Substitutions in a nanobody against the NlsA carrier domain

The target is the carrier domain of the nonribosomal peptide synthetase NlsA from Emericella nidulans: HSEVTVEDRLKSIWSRVLAIPRDRISLDESFLALGGDSIAAITCMGYCKKQGMGVTVQDVLQSKSIRDLVTRVQEIK

The starting binder is a nanobody of 118 residues: EVQLVESGGGVVQPGGSLRLSCAASGFTDDFYALAWYRQAAGIERELIASIFDLGFTFYVDSVKGRFTISRDNSENTMYLQMNSLRAEDTGLYYCARVQFDEEPKEYWGQGTLVTVSS

Folding the sequences together gives this model.
Amino acid sequence: HSEVTVEDRLKSIWSRVLAIPRDRISLDESFLALGGDSIAAITCMGYCKKQGMGVTVQDVLQSKSIRDLVTRVQEIK
Amino acid sequence: EVQLVESGGGVVQPGGSLRLSCAASGFTDDFYALAWYRQAAGIERELIASIFDLGFTFYVDSVKGRFTISRDNSENTMYLQMNSLRAEDTGLYYCARVQFDEEPKEYWGQGTLVTVSS
Repeated sequence: HSEVTVEDRLKSIWSRVLAIPRDRISLDESFLALGGDSIAAITCMGYCKKQGMGVTVQDVLQSKSIRDLVTRVQEIK
Repeated sequence: EVQLVESGGGVVQPGGSLRLSCAASGFTDDFYALAWYRQAAGIERELIASIFDLGFTFYVDSVKGRFTISRDNSENTMYLQMNSLRAEDTGLYYCARVQFDEEPKEYWGQGTLVTVSS
């Protein structure tokens, strides 16, 4: 199993940005509920773009969960 | 060593305009985002606008259509053009820089005061 999903990538990015172990990131909790704030959302957007995933700061802050955020990701290049 | 310096704050009447600048020095990374925050008395500092590159800007609803964030890469300077100012825009305005290295890093300026009053 060599392919990494958008969901898996977002989970890893949220883990990095929020300083929460990856296995504690629920796919059904919002970024804000996990302790994220606006500066963390900017950071999340930047890491997503680095991996070719287009999300806005608004997408990160307003998504109800990673499952929701996956639906908003735009592929970049 | 690294530094962000805001300028351009002042006192202005409702309906007026101001342009804030944030000059960056000492930074070597080329993959980062810039943002403007404001803090009114007794309130937590809040994001109002951010810019990552030419296509990635964000504004909170309360400033959309009135404020414009921009950057001049040749001068390492970010700007916030503020038009149609209102009393609720009064506060201390900070620029922030977010770098996306192995560990996320954030940097803040000292703030520049904007007062909108009759």

The site is a largely helical surface of the target, with a hydrophobic patch formed by Ile39, Ile42, Met45 and Val57. Beside it lie Thr43, Gly46 and Tyr47, and the basic residues Arg16, Lys49 and Lys50. The nanobody covers this surface with its CDR loops and several framework residues. Numbering is sequential along each chain rather than by an antibody scheme. All structures and binding outcomes here are computed predictions, not measurements. Each variant is made from, and compared with, the best design so far, called the parent sequence.

1. After changing phenylalanine 52 to leucine in CDR2 and glutamate 106 to arginine in CDR3, the modelled interface is plausibly less stable. In the parent sequence, Phe52 rests against the target's Met45 and Lys49, and Glu106 against its Ile39. The variant cannot be placed reliably on the target. Either the lost ring or the reversed charge could be responsible, and neither substitution is kept.

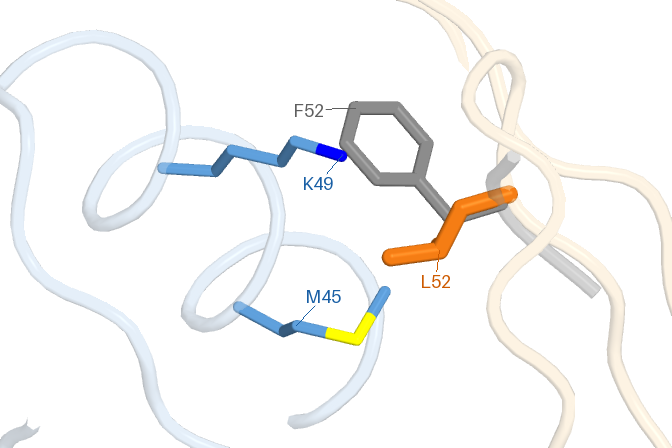
Phenylalanine 52 to leucine, overlaid on the parent pose near Met45 and Lys49, with the old side chain gray, the new one orange and target residues blue. Throughout, dashed lines are the polar contacts of just the one model drawn; the text goes by what most predictions agree on, which may be fewer bonds.

2. Against the parent sequence, the phenylalanine 56 to arginine variant loses heavily on predicted affinity. This CDR2 ring lies against the target's Met45 and Lys49, and with arginine no dependable pose emerges. A likely reason is repulsion between the new positive charge and that lysine.

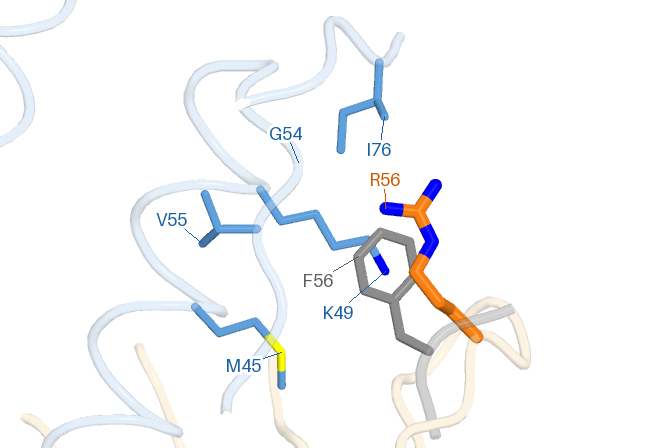
Phenylalanine 56 to arginine, with target residues including Met45 and Lys49.

3. With alanine 35 to methionine in CDR1 and glutamate 106 to phenylalanine in CDR3, computed binding strength seems lower than for the parent sequence. Ala35 only grazes the target's Ile42, while Glu106 leans on its Ile39. Larger hydrophobic groups might seem suited to these isoleucines, but the variant's placement is uncertain. Crowding is possible, though it cannot be assigned to either position.

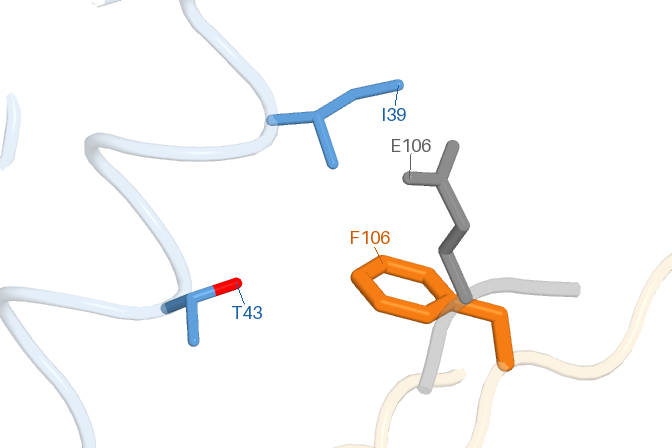
Glutamate 106 to phenylalanine, with the target's Ile39 and Thr43.

4. Changing phenylalanine 31 to tyrosine in CDR1 is predicted to strengthen binding to the target. The phenylalanine lies along the target's Lys50. Tyrosine preserves that contact and adds hydrogen bonds to the target backbone at Gly46 and Lys50. The gain probably comes from the hydroxyl, which finds polar partners without sacrificing the ring's packing. This variant becomes the parent sequence.

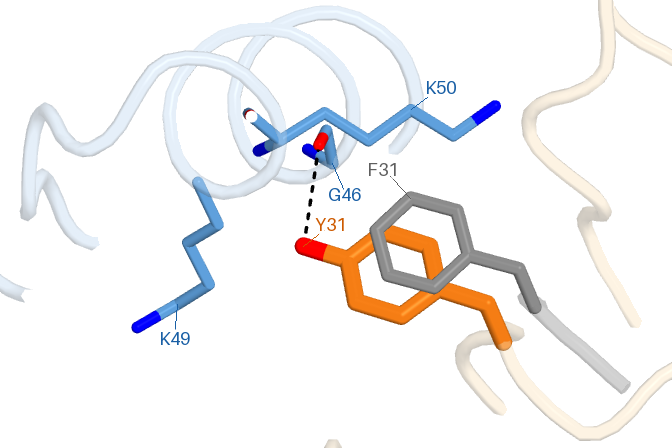
Phenylalanine 31 to tyrosine, with the target's Gly46, Lys49 and Lys50.

5. The modelled interface after changing phenylalanine 58 to tryptophan in CDR2 is plausibly less stable. Phe58 sits against the target's Val57 and Gln58, whereas tryptophan merely brushes Gln58. Elsewhere, the binder's Tyr31 loses its hydrogen bond to the target's Lys50, Phe100 trades the target's Thr43 for Lys50, and Phe52 gains contact with its Gly46. The larger ring appears to fit poorly and to shift the binder's other contacts.

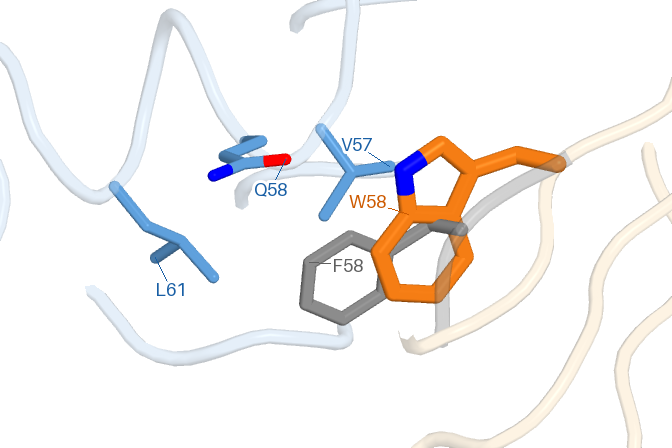
Phenylalanine 58 to tryptophan, with the target's Val57, Gln58 and Leu61.

6. The variant with alanine 33 to tyrosine in CDR1 and glutamate 103 to serine in CDR3 loses to the parent sequence by a wide margin on predicted affinity. Ala33 originally lies just within reach of the target's Ile42 and Met45, and Glu103 of its Tyr47. The nanobody now docks differently: Tyr33 meets the target's Pro21 and hydrogen bonds to its Arg22 backbone, while Ser103 skims its Val4. Tyrosine may be too large for the original arrangement, although the serine could also contribute.

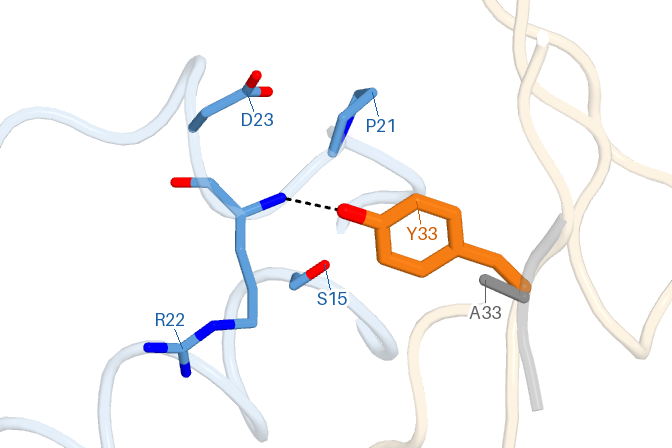
Alanine 33 to tyrosine, with the parent binder overlaid on the new pose near the target's Ser15, Pro21, Arg22 and Asp23.

7. With phenylalanine 100 to asparagine and glutamate 103 to methionine, both in CDR3, computed binding strength seems far lower than for the parent sequence. Phe100 spreads across the target's Ile42, Thr43, Gly46 and Tyr47, and its backbone hydrogen bonds to Lys50. Glu103 hardly reaches the target's Tyr47. The variant has no convincing pose. Replacing a broad ring with a small amide is the likelier cause, but the pair does not isolate it.

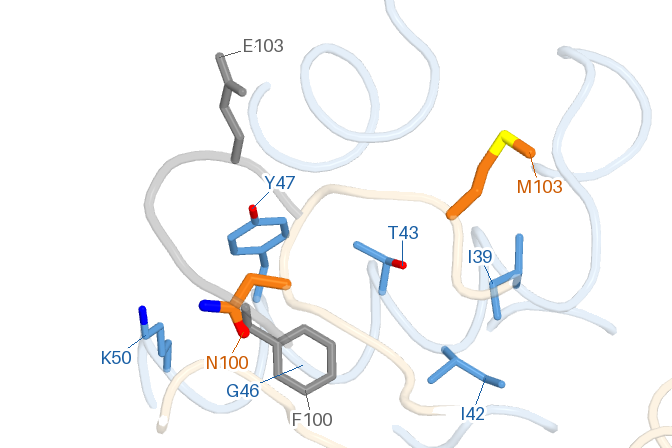
Phenylalanine 100 to asparagine and glutamate 103 to methionine, overlaid on the parent pose near the target's Ile42, Thr43, Gly46, Tyr47 and Lys50.

8. Changing serine 50 to arginine in CDR2 is predicted to weaken binding greatly. The serine makes only glancing contact with the target's Ile42 and Val57, and the arginine variant cannot be docked with confidence. Light contact need not mean spare room: a long, charged side chain here would probably be squeezed against hydrophobic groups.

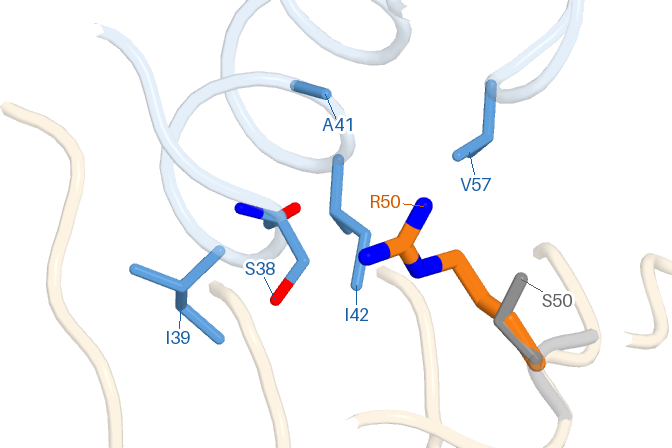
Serine 50 to arginine, overlaid on the parent pose near target residues including Ile42 and Val57.

9. After changing valine 98 to serine in CDR3, the modelled interface is plausibly much less stable. Valine nestles against the target's Ile39, Ile42 and Thr43, while serine leaves the binding mode unresolved. A smaller, polar side chain presumably covers the isoleucines poorly and is costly to remove from water.

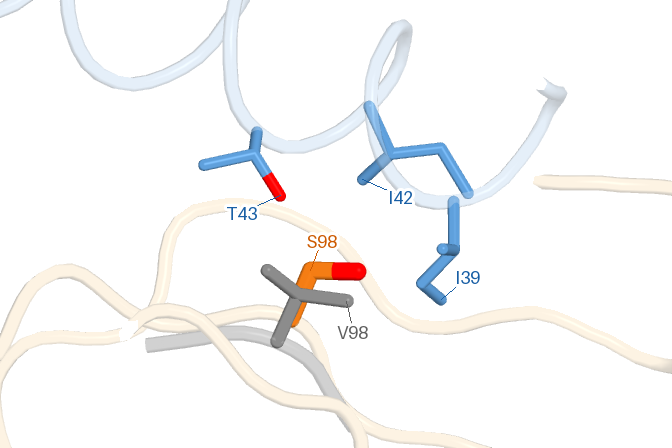
Valine 98 to serine, overlaid on the parent pose near the target's Ile39, Ile42 and Thr43.

10. Against the parent sequence, the variant with phenylalanine 52 to aspartate in CDR2 and proline 104 to leucine in CDR3 loses heavily on predicted affinity. Phe52 covers the target's Met45 and Lys49, and Pro104 its Thr43 and Tyr47. No trustworthy pose remains. Aspartate could in principle pair with the lysine, but it offers little to the methionine, and losing proline may loosen the loop. These effects cannot be separated here.

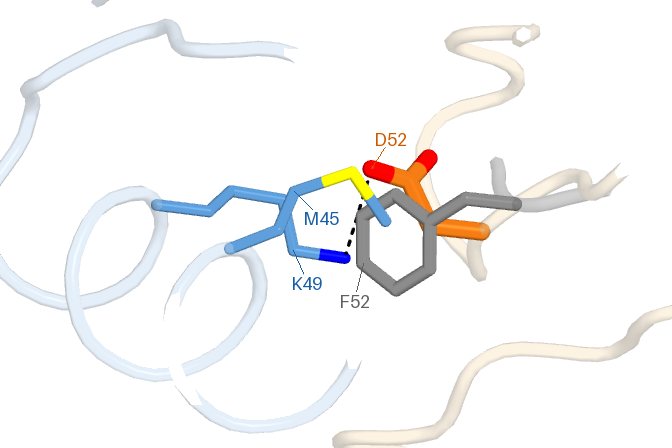
Phenylalanine 52 to aspartate, with the target's Met45 and Lys49.

11. Computed binding strength for the glutamate 106 to aspartate variant seems far lower than for the parent sequence. Glu106 rests on the target's Ile39, and the aspartate variant finds no reliable placement. Since the charge is unchanged, glutamate's extra methylene may supply needed reach and packing, though this contact alone hardly explains so large an effect.

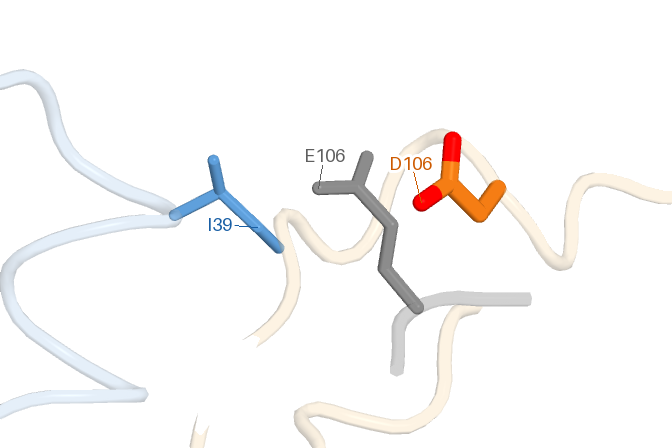
Glutamate 106 to aspartate, overlaid on the parent pose near the target's Ile39.

12. Changing phenylalanine 56 to glutamate is predicted to strengthen binding. Like the ring it replaces, glutamate lies against the target's Lys49, but it also forms a salt bridge with it. The binder's Leu54 gains contact with that lysine as Phe52 leaves it and picks up the target's Ile42. Phe100 exchanges the target's Thr43 for Lys50, and Tyr31 loses its hydrogen bond to the latter. Taken with the arginine in variant 2, this suggests that charge complementarity matters at position 56. The parent sequence now carries Tyr31 and Glu56.

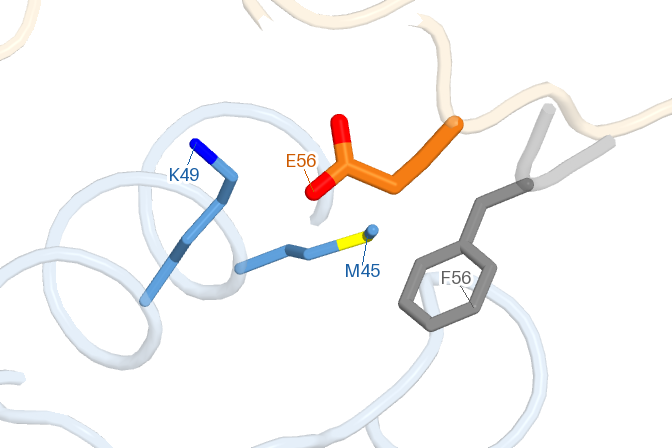
Phenylalanine 56 to glutamate, with the target's Met45 and Lys49.

13. The modelled interface after changing alanine 96 to glutamine in CDR3 is plausibly far less stable. Alanine just reaches the target's Ile39, and with glutamine the pose becomes uncertain. The binder's Tyr37, Val98, Glu106 and Trp108 already surround that isoleucine, so there is probably little space for a longer, polar side chain.

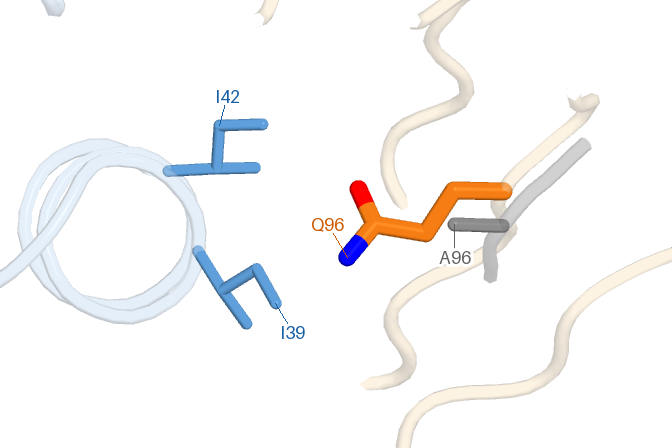
Alanine 96 to glutamine, with the target's Ile39 and Ile42.

14. Against the parent sequence, the variant with phenylalanine 58 to leucine in CDR2 and glutamine 99 to glutamate in CDR3 wins on predicted affinity. Leucine keeps the contact with the target's Val57 and adds its Met45. Residue 99 stays peripheral, now skimming the target's Tyr47 as well as Thr43. The binder's Asp101 gains a salt bridge to the target's Lys50, while Leu47, Leu54 and Val98 lose contact with the target's Ser38, Lys49 and Thr43, respectively. A better hydrophobic fit and more negative charge near a basic surface are both reasonable explanations. Neither is isolated, and both substitutions enter the parent sequence.

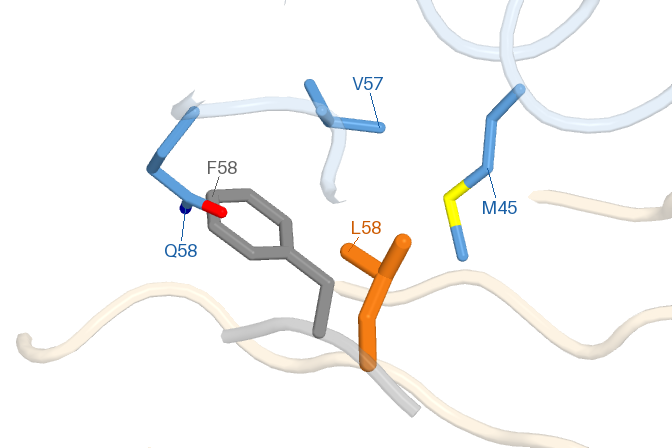
Phenylalanine 58 to leucine, with the target's Met45, Val57 and Gln58.

15. Computed binding strength for the glutamate 103 to proline variant seems much lower than for the parent sequence. Either residue only brushes the target's Tyr47, but other contacts change. The binder's Asp101 and Phe100 lose their salt bridge and packing, respectively, with the target's Lys50, and Glu56 no longer rests against its Lys49. New contacts with the target's Ser38, Thr43 and Arg16 apparently do not compensate. Proline may distort CDR3, and it also removes a negative charge.

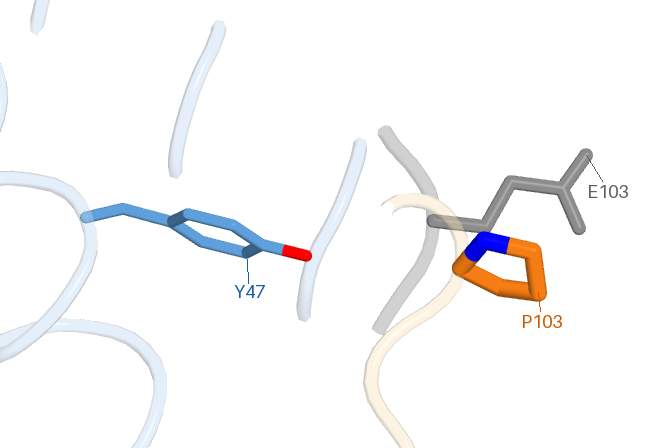
Glutamate 103 to proline, with the target's Tyr47.

16. Changing alanine 33 to leucine is expected to weaken binding sharply. Alanine has only slight contact with the target's Ile42, and the leucine variant yields no credible complex. Leucine suits an isoleucine chemically, so size is the likely problem, as it may have been for tyrosine in variant 6.

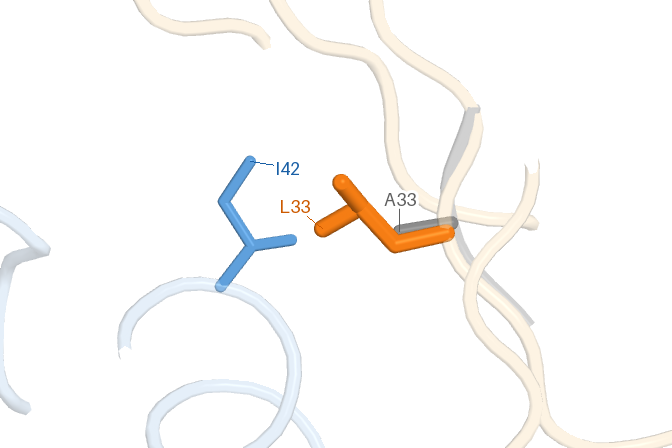
Alanine 33 to leucine, overlaid on the parent pose near the target's Ile42.

17. After changing glutamate 102 to aspartate and proline 104 to isoleucine in CDR3, the modelled interface is plausibly much less stable. Glu102 grazes the target's Arg16 and Tyr47, and Pro104 sits against both. Asp102 makes a backbone hydrogen bond to that arginine, and Ile104 meets the target's Val17, Thr43 and Tyr47. The binder's Asp101 also gains a backbone bond to the arginine, while Phe100 switches its backbone bond from the target's Lys50 to Tyr47. The contacts do not readily explain the loss, though proline's rigidity may matter.

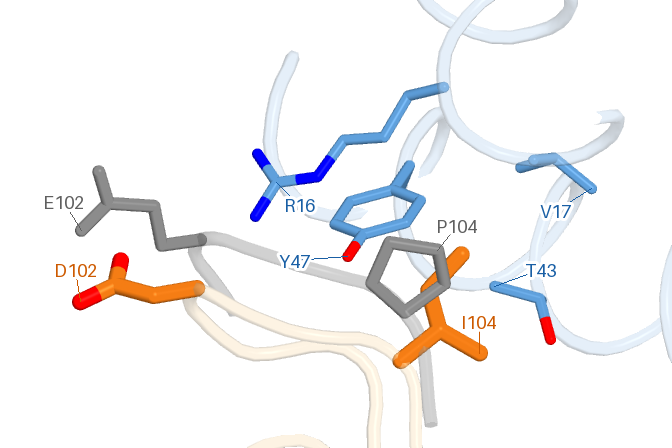
Proline 104 to isoleucine and glutamate 102 to aspartate, with the target's Arg16, Val17, Thr43 and Tyr47.

18. Changing phenylalanine 100 to leucine is predicted to weaken binding greatly. Leucine retains the target's Gly46 and Tyr47 and, like the binder's Pro104, picks up its Thr43. However, it loses both the packing and the backbone hydrogen bond with the target's Lys50, and the binder's Asp101 loses its salt bridge there. Hydrophobicity alone seems insufficient, and the flat ring may help hold the loop against that lysine.

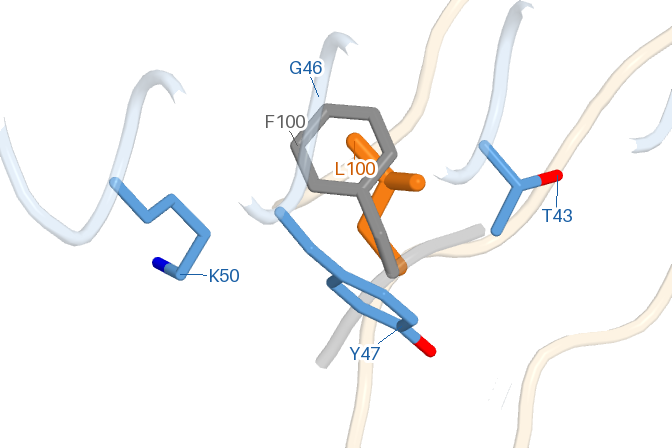
Phenylalanine 100 to leucine, with the target's Thr43, Gly46, Tyr47 and Lys50.

The best design is variant 14, which differs from the start by carrying Tyr31, Glu56, Leu58 and Glu99. It is predicted to bind far better than the starting nanobody, with moderate confidence in the modelled interface.

Its sequence is: EVQLVESGGGVVQPGGSLRLSCAASGFTDDYYALAWYRQAAGIERELIASIFDLGETLYVDSVKGRFTISRDNSENTMYLQMNSLRAEDTGLYYCARVEFDEEPKEYWGQGTLVTVSS

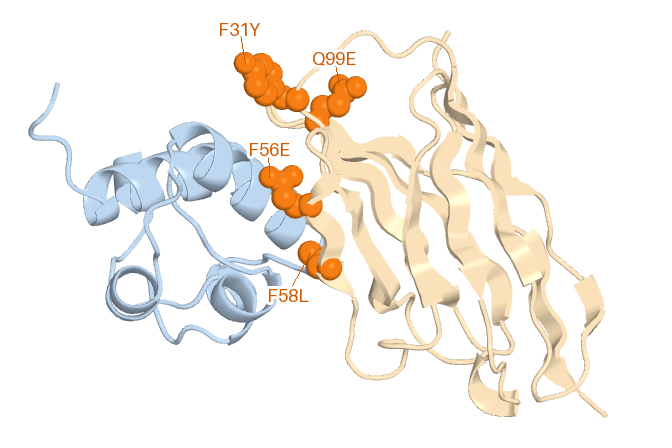
The final complex, with the target pale blue, the binder pale orange and the side chains that differ from the start as orange spheres.

The predictions favor a binder that fits closely over the target's hydrophobic patch and presents acidic groups to its lysines. The binder's Tyr37, Leu47, Val98, Glu106 and Trp108 together cover the target's Ile39 and Ile42, with Tyr37 also hydrogen bonding to its Ser38. Phe52 and a moderately sized hydrophobic residue at 58 extend that cover across the target's Met45 and Val57. The binder's Asp53 and Glu56 face the target's Lys49, while Tyr31, Phe100 and Asp101 gather around its Lys50, and Pro104 rests on its Arg16 and Tyr47. Tyrosine at 31 and glutamate at 56 are each favored in isolation, although the final model retains only their packing, so their polar bonds are less certain.

The same predictions argue against bulky replacements for the binder's Ala33, Ser50 and Ala96, a positive charge at 56, tryptophan at 58, a small polar residue at 98 and a shorter acid at 106. In CDR3 they also favor keeping the aromatic ring at 100 and avoiding proline at 103. Keeping Phe52 and Pro104 looks prudent, although that evidence comes only from paired substitutions.